The target is an NAD-dependent epimerase/dehydratase domain-containing protein from ecological metagenomes.

Target sequence: MPIKEDVRRNHGTPYALQKLIGEQYVCMYATLYGVPGISLIYSNVFGTRRQTEKGAYPNVLAAFSKQKKELGRLLITGDGEQTRDFIHVYDVVDANLKAALSDVGDGSVLNISSGRQTSINAIAGFFDCPVDYIEPRPGEARHLVLDPTKARDILGWSCKISLEKGIKLYFSS

Starting minibinder sequence: MKVIINFKMSKEMLDIFKEALKDFIKIAKEGNIPVTVTLKKEEGGYTLTFEIEPKSKEALRKVRKRYQKKFE

Predicted starting complex, target first:
């Protein structure tokens, strides 16, 4: 069920992954230490500050923050049980530092992700706000989760920030 | 030594990474690690390049440990 790195090799990894999973993962790889380096593919990254809501598919946290402020309620497409993989940007920065410290310069491609399935309903619950359900977006994937096992095995990296702590950091920014 | 990190991203993601890396850059400068950041607009998005010049891997490990303490 979680997406492994090898699905991306035939499509120019980060761009093809965006096309494959419908642009919710605006994840680019980092090539460290010249060629060949290590390429890192991020899942749905969120930060410690409120994010811009511009673009075709804004991050759900930014969208919900705007909706709460402007509407006093959250709008959820479909039944809200669709799941995504959320990773805090601090864990992403740490992964880049682990890669930079590594002696592995073999062109490896690594998912940098939490590996957790989190429903949109669960995310909405952090906003303490009424919810309305609206029509599903056509072609919206039901579950999008990246398998981080390779990053653990090769870099010794794993996600350290729980969803709850990451959300707390988001709101306190 | 020299470490080069290239981030290719959309404009929407650029603000997230710039804000998150402010703390890292501050800690690196306090540890006397030169950091150069370059932003290049390209077809389909942006490339943010970090060039980091620690004296040793140990110097970079110390910066990483200090960075991790900020979210413990």
């Amino acid at each position: 069920m979680p997406i492994k790195e090898d699905v991306r090799r035939n499509h120019g990894t980060p761009y093809a992954l965006q096309k494959l999973i419908g642009e919710q993962y605006v994840c680019m790889y980092a090539t460290l230490y010249g060629v060949p380096g290590i390429s890192l593919i991020y899942s749905n990254v969120f930060g410690t500050r409120r994010q811009t809501e511009k673009g075709a598919y804004p991050n759900v946290l930014a969208a919900f923050s705007k909706q709460k402020k402007e509407l006093g309620r959250l709008l959820i497409t479909g039944d809200g049980e669709q799941t995504r993989d959320f990773i805090h940007v601090y864990d992403v920065v740490d992964a880049n530092l682990k890669a930079a410290l590594s002696d592995v310069g073999d062109g490896s491609v690594l998912n940098i992700s939490s590996g957790r399935q989190t429903s949109i309903n669960a995310i909405a619950g952090f906003f303490d706000c009424p919810v309305d359900y609206i029509e599903p977006r056509p072609g919206e994937a039901r579950h999008l989760v990246l398998d981080p096992t390779k990053a653990r095995d090769i870099l010794g990296w794993s996600c350290k920030i729980s969803l709850e702590k990451g959300i707390k950091l988001y709101f306190s920014s | 030594m020299k470490v080069i990190i290239n981030f290719k991203m959309s404009k929407e993601m650029l603000d997230i990474f710039k804000e998150a890396l402010k703390d890292f850059i501050k800690i690196a400068k306090e540890g006397n690690i030169p950091v150069t950041v370059t932003l290049k607009k390209e077809e389909g998005g942006y490339t943010l390049t970090f060039e980091i010049e620690p004296k040793s891997k140990e110097a970079l490990r110390k910066v990483r440990k200090r960075y991790q303490k900020k979210f413990e």

All structures and binding effects described here are computed predictions; none come from measurements.

## Variant 1: V3I and D23I

In this binder, V3I with D23I boosts predicted binding. On the first strand, the larger I3 keeps valine's contact with target A100. On the first helix, I23 gives up aspartate's hydrogen bond to target Y90 and only grazes that ring, while binder Y67 gains a hydrogen bond to the Y90 backbone. Removing a charge beside a hydrophobic surface may help, but neither change is tested alone. This variant becomes the template.

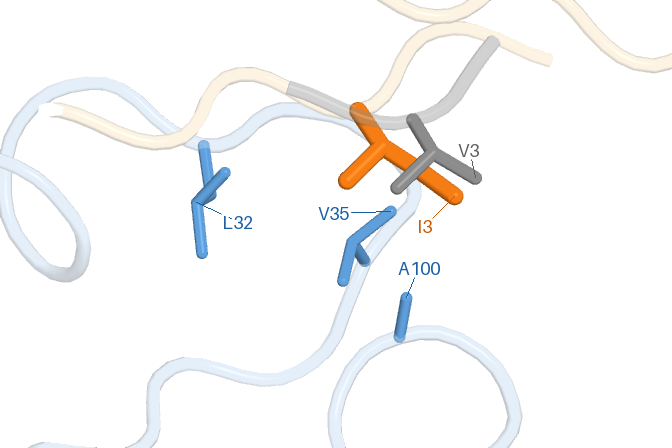
V3I beside target L32, V35 and A100, with the old side chain gray, the new one orange and target residues blue. In every panel, a dashed line is a polar contact in that particular model; a bond that most other predictions lack is treated as absent in the text.

## Variant 2: K2L and Y67H

With K2L and Y67H installed, the binder is predicted to be far inferior. Y67, on the second helix, lies against target Y90, V93, D94 and L97. The smaller, more polar histidine holds none of these contacts, and the binder shifts. L2 merely brushes target L32, so the lost tyrosine is the likelier cause. The template stays.

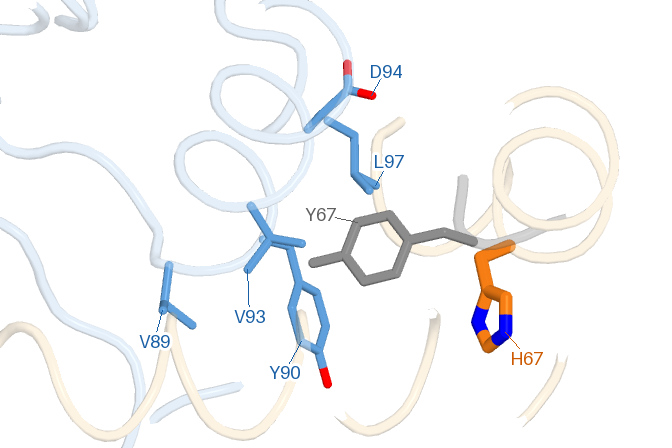
Y67H with target Y90, V93, D94 and L97.

## Variant 3: M9V and K11E

Together, M9V and K11E decrease the binder's predicted affinity. Neither position has a steady target contact before or after. Binder F17 loses its hold on target V89 and V92, but the contacts do not show why. Neither change is kept.

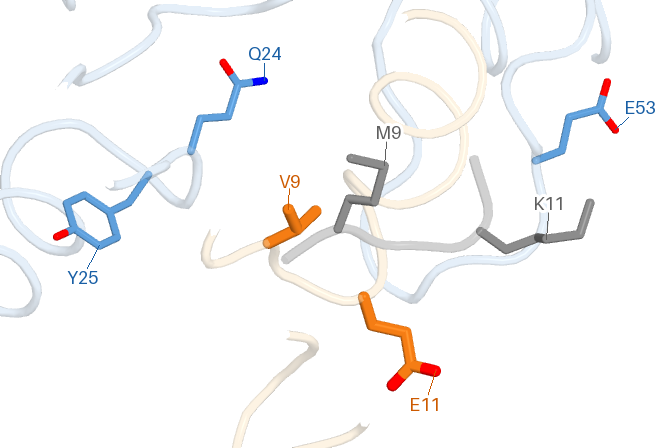
M9V and K11E near target Q24, Y25 and E53.

## Variant 4: F7Y and S10I

F7Y with S10I sharply reduces predicted binding. On the first strand, F7 rests against target Y42 and N96. Tyrosine hydrogen-bonds to N96 but trades Y42 for A30, while I10, in a loop, reaches target Y15 and Y57. The binder moves, and its M13 and F17 lose contacts with target valines, which probably outweighs the additions. The template is unchanged.

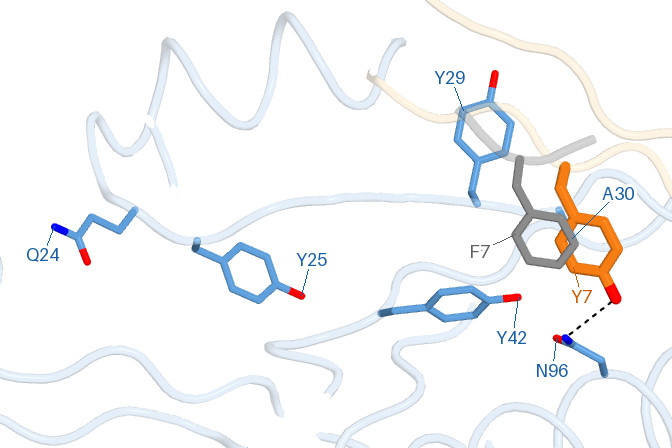
F7Y among target A30, Y42 and N96.

## Variant 5: I4T and K57L

Carrying I4T and K57L, the binder is expected to be inferior. K57, on the second helix, forms a salt bridge with target D103 and hydrogen-bonds to the backbone of target L101 and S102. Leucine keeps only the nonpolar contact with L101, and the binder shifts. Position 4 hardly meets the target either way, which points to the missing lysine amine. Both changes are dropped.

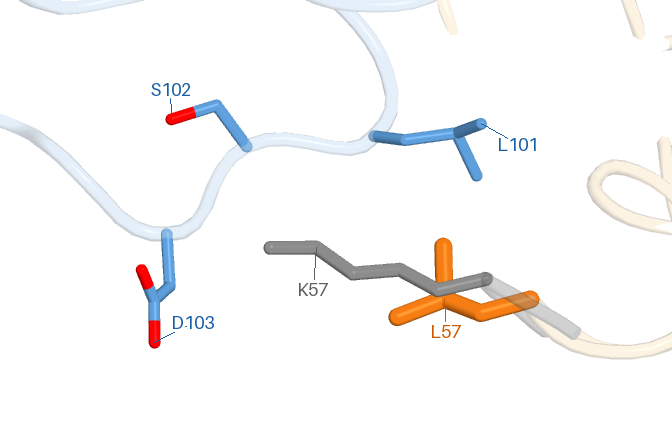
K57L beside target L101, S102 and D103.

## Variant 6: K2W and R64E

The K2W and R64E changes greatly decrease predicted affinity. On the second helix, R64 pairs with target D94 but sits near the like charge of target K98. Glutamate reverses this, pairing with K98 and facing D94. W2 skims target P36 to I38, and the binder shifts. Pairing with D94 may be the better arrangement, though W2 could share the blame. The template stands.

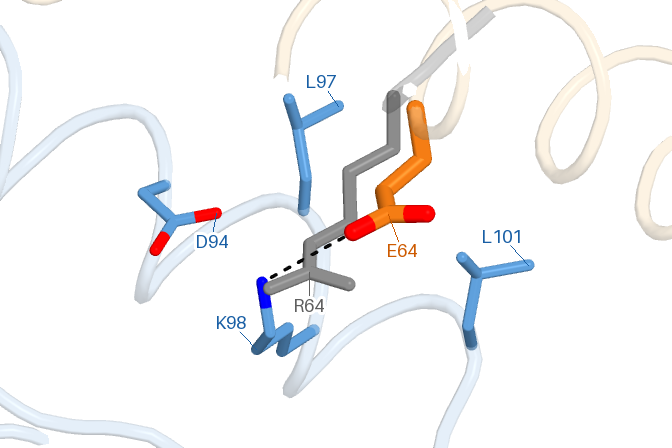
R64E with target D94, L97, K98 and L101.

## Variant 7: M9T and D15R

In this binder, M9T with D15R reduces predicted binding. D15, on the first helix, lies loosely by target T48, R50 and Q51, whereas arginine only brushes target Y57. T9 makes little contact. A positive charge may be unwelcome near target R50, but such light contacts leave the cause uncertain. Neither change carries forward.

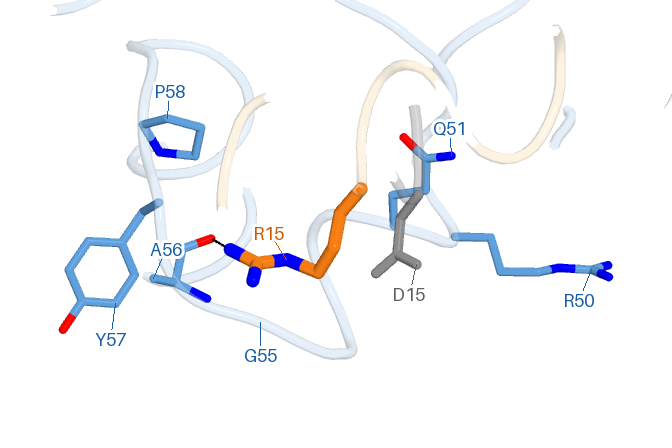
D15R near target R50, Q51 and Y57.

## Variant 8: R64Y

With R64Y alone, the binder is predicted to be inferior. Tyrosine preserves the contacts with target L97, K98 and L101 and removes the repulsion from K98, but replaces the salt bridge to target D94 with a hydrogen bond. As with R64E, the result suggests that a positive charge facing D94 is worth having. The template keeps R64.

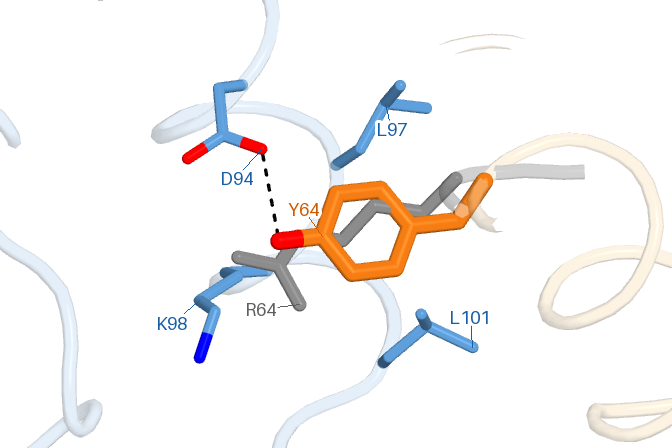
R64Y against target D94, L97, K98 and L101.

## Variant 9: M9H and E19L

M9H and E19L together greatly decrease modelled affinity. H9, like methionine, has no steady partner. On the first helix, L19 settles against target T48 and V89, where glutamate made little contact, but binder I16 loses target F46 and V89. Leucine may displace a more useful neighbor, although the changes are not separated. Both are discarded.

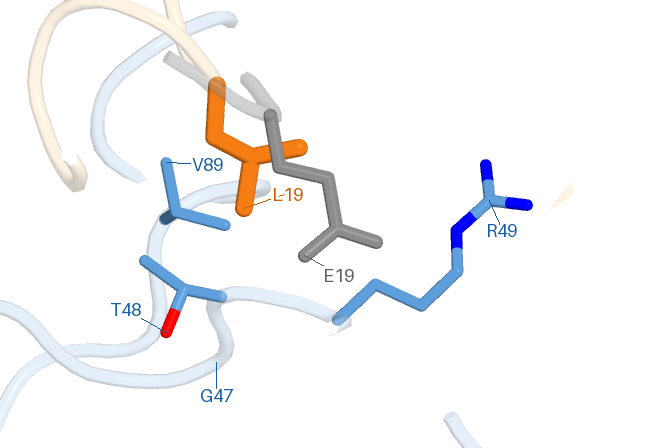
E19L near target T48 and V89, with the old binder laid onto the new pose.

## Variant 10: E12T and K57S

E12T with K57S reduces predicted binding. T12, on the first helix, keeps the contact with target P58 and adds target Y57. Serine at binder position 57 is too short to reproduce lysine's salt bridge to target D103 or its hydrogen bonds to the target backbone. This echoes K57L, though both lysine replacements come with a second change. The template is retained.

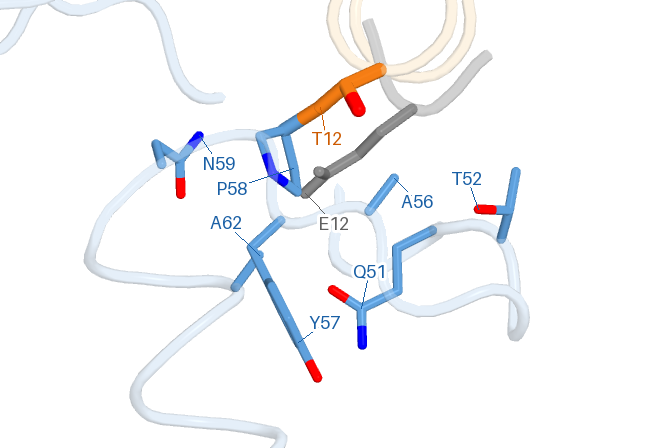
E12T beside target Y57 and P58.

## Variant 11: N6H

With N6H installed, the binder is expected to be inferior. On the first strand, asparagine lightly touches target Y25, C27 and M28, while histidine leans on target Y29. No other contact changes, so the contacts do not explain the decline. N6 stays.

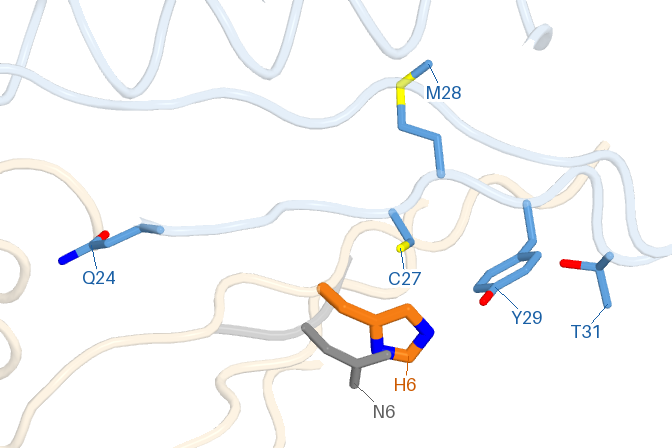
N6H near target C27, M28 and Y29.

## Variant 12: F71I

The F71I change increases the binder's predicted affinity. At the end of the second helix, both side chains rest on target Y90. A backbone hydrogen bond to target K165 disappears in this model, as does binder F17's contact with target V45. A compact branched side chain may fit Y90 better, but no new contact accounts for the gain. This variant becomes the template.

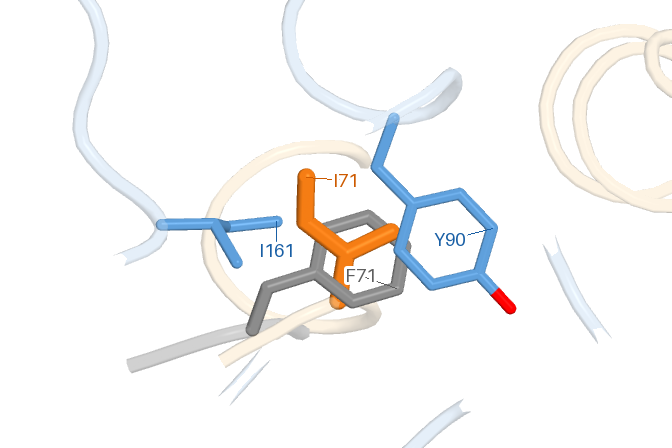
F71I with target Y90 and I161.

## Variant 13: I5Q

In this binder, I5Q sharply reduces predicted binding. I5, on the first strand, only grazes target N96, and glutamine adds just a faint touch on target I38. Yet the binder shifts, with its F17 and A20 both losing target V89. Isoleucine favors strands and may support the binder's hydrophobic core, so the effect could be indirect. The template keeps I5.

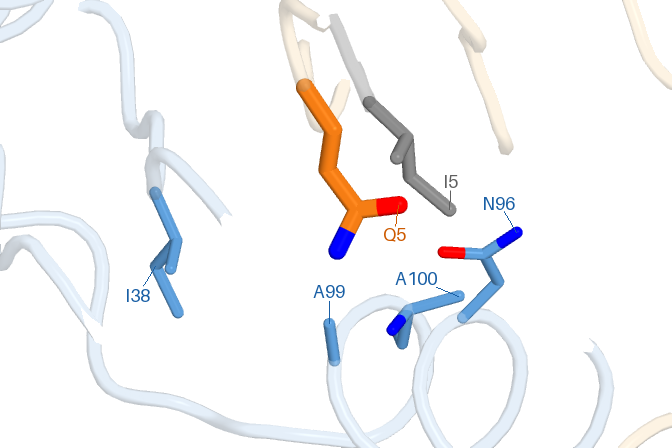
I5Q near target I38 and N96, with the old binder laid onto the new pose.

## Variant 14: F7S

With F7S, the binder is predicted to be far inferior. Serine leaves target N96 for M28, and the first strand gains backbone hydrogen bonds to target Y29 and T31. Meanwhile, binder M13, I16 and F17 lose target V45, F46 and V89, respectively. Along with the F7Y variant, this suggests that a large, fully nonpolar ring here keeps the first helix seated. F7 stays.

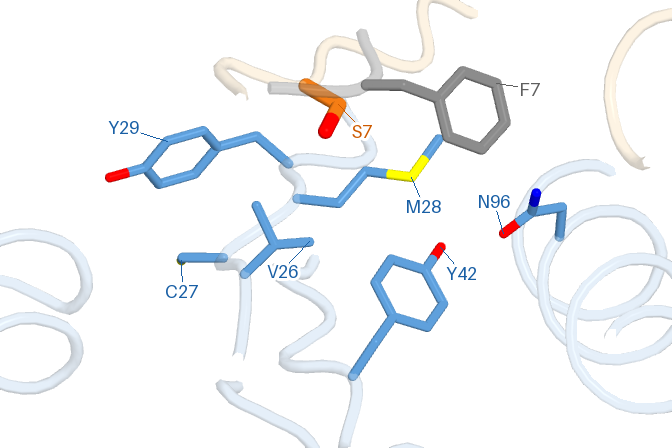
F7S among target M28, Y29, Y42 and N96.

## Variant 15: E12G

The E12G change decreases predicted affinity. In the template, E12 touches target G55 and hydrogen-bonds to the backbone of target A56. Glycine has no side chain to reach this loop and may also loosen the first helix. The change is not kept.

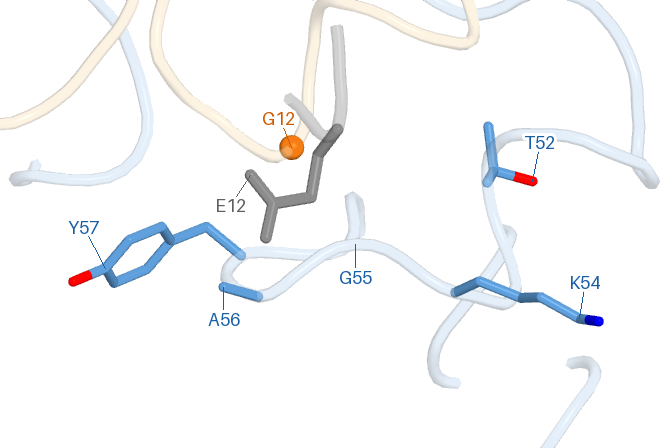
E12G beside target G55 and A56.

## Variant 16: E12G and R64Y

Combining E12G and R64Y reduces predicted binding, as each does alone. G12 again loses the hydrogen bond to target A56, and Y64 again offers target D94 a hydrogen bond in place of a salt bridge. They sit on different helices, and neither appears to compensate for the other. The template stands.

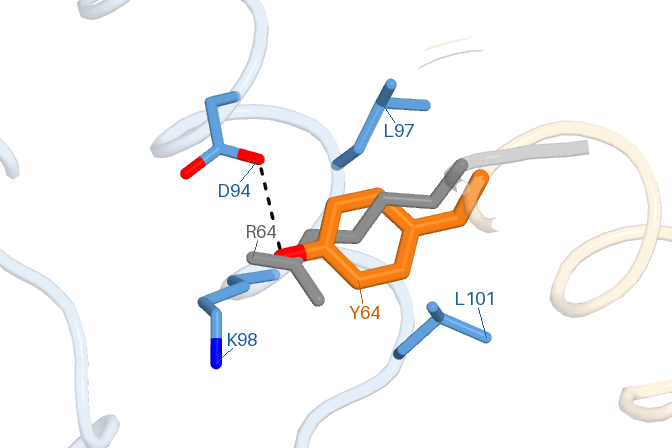
R64Y, in the variant with E12G, against target D94, L97, K98 and L101.

## Variant 17: K11E and A20G

With K11E and A20G installed, the binder is predicted to be superior. Position 11 still has no steady target contact. A20, on the first helix, presses against target V89 and Y90, which glycine only skims. Binder I5 gains target M28 and N96, and binder E12 moves from target G55 to Y57. Removing the methyl group may let the helix settle differently. K11E also appears in the weaker M9V variant, but neither change is isolated. This variant becomes the template.

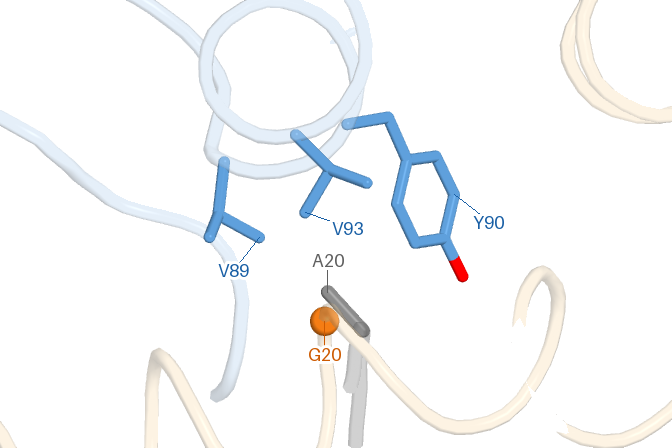
A20G facing target V89, Y90 and V93.

## Variant 18: Q68N

The Q68N change leaves predicted affinity about the same. On the second helix, the shorter asparagine hydrogen-bonds to target D94, which glutamine hardly reaches. An exposed hydrogen bond may add little because water offers similar partners. The template keeps Q68.

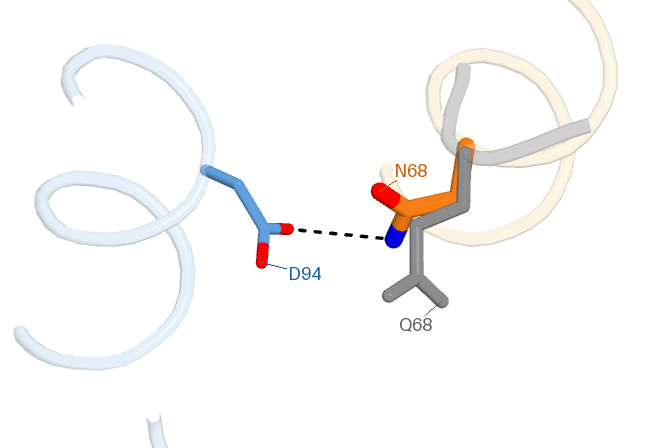
Q68N beside target D94.

## The final design

The best design is variant 17, carrying V3I, K11E, A20G, D23I and F71I. It is predicted to bind far better than the starting design, with a confidently modelled interface.

Final sequence: MKIIINFKMSEEMLDIFKEGLKIFIKIAKEGNIPVTVTLKKEEGGYTLTFEIEPKSKEALRKVRKRYQKKIE

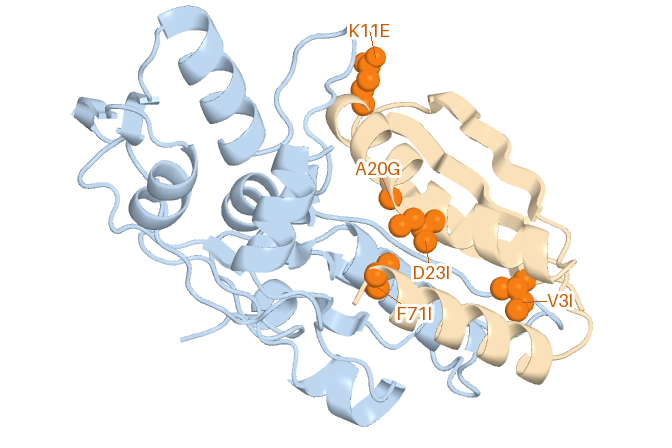
The final complex, with the target pale blue, the binder pale orange and side chains that differ from the start as orange spheres.

The predictions favor a hydrophobic center. Binder M13, I16 and F17 cover target Y42, V45, F46, V89 and V92, while binder L21, I23, F24, Y67 and I71 cover target Y90, V93 and L97. Binder L60 and R61 meet target L101. The first strand does best with nonpolar I3, I5 and F7, and glycine fits at position 20, at least alongside E11.

Around that center, the models favor long charged side chains: binder R64 for target D94, binder K57 for target D103, binder E19 for target R50, and binder E12 along the target's A56 to P58 loop.

The predictions argue against polar replacements at binder positions 5 and 7, glycine at 12 and loss of the positive charge at 64. Less certainly, since these were paired changes, they argue against replacing K57 or Y67. A new hydrogen bond or hydrophobic contact is a poor trade when it unseats the first helix from the target's hydrophobic patch.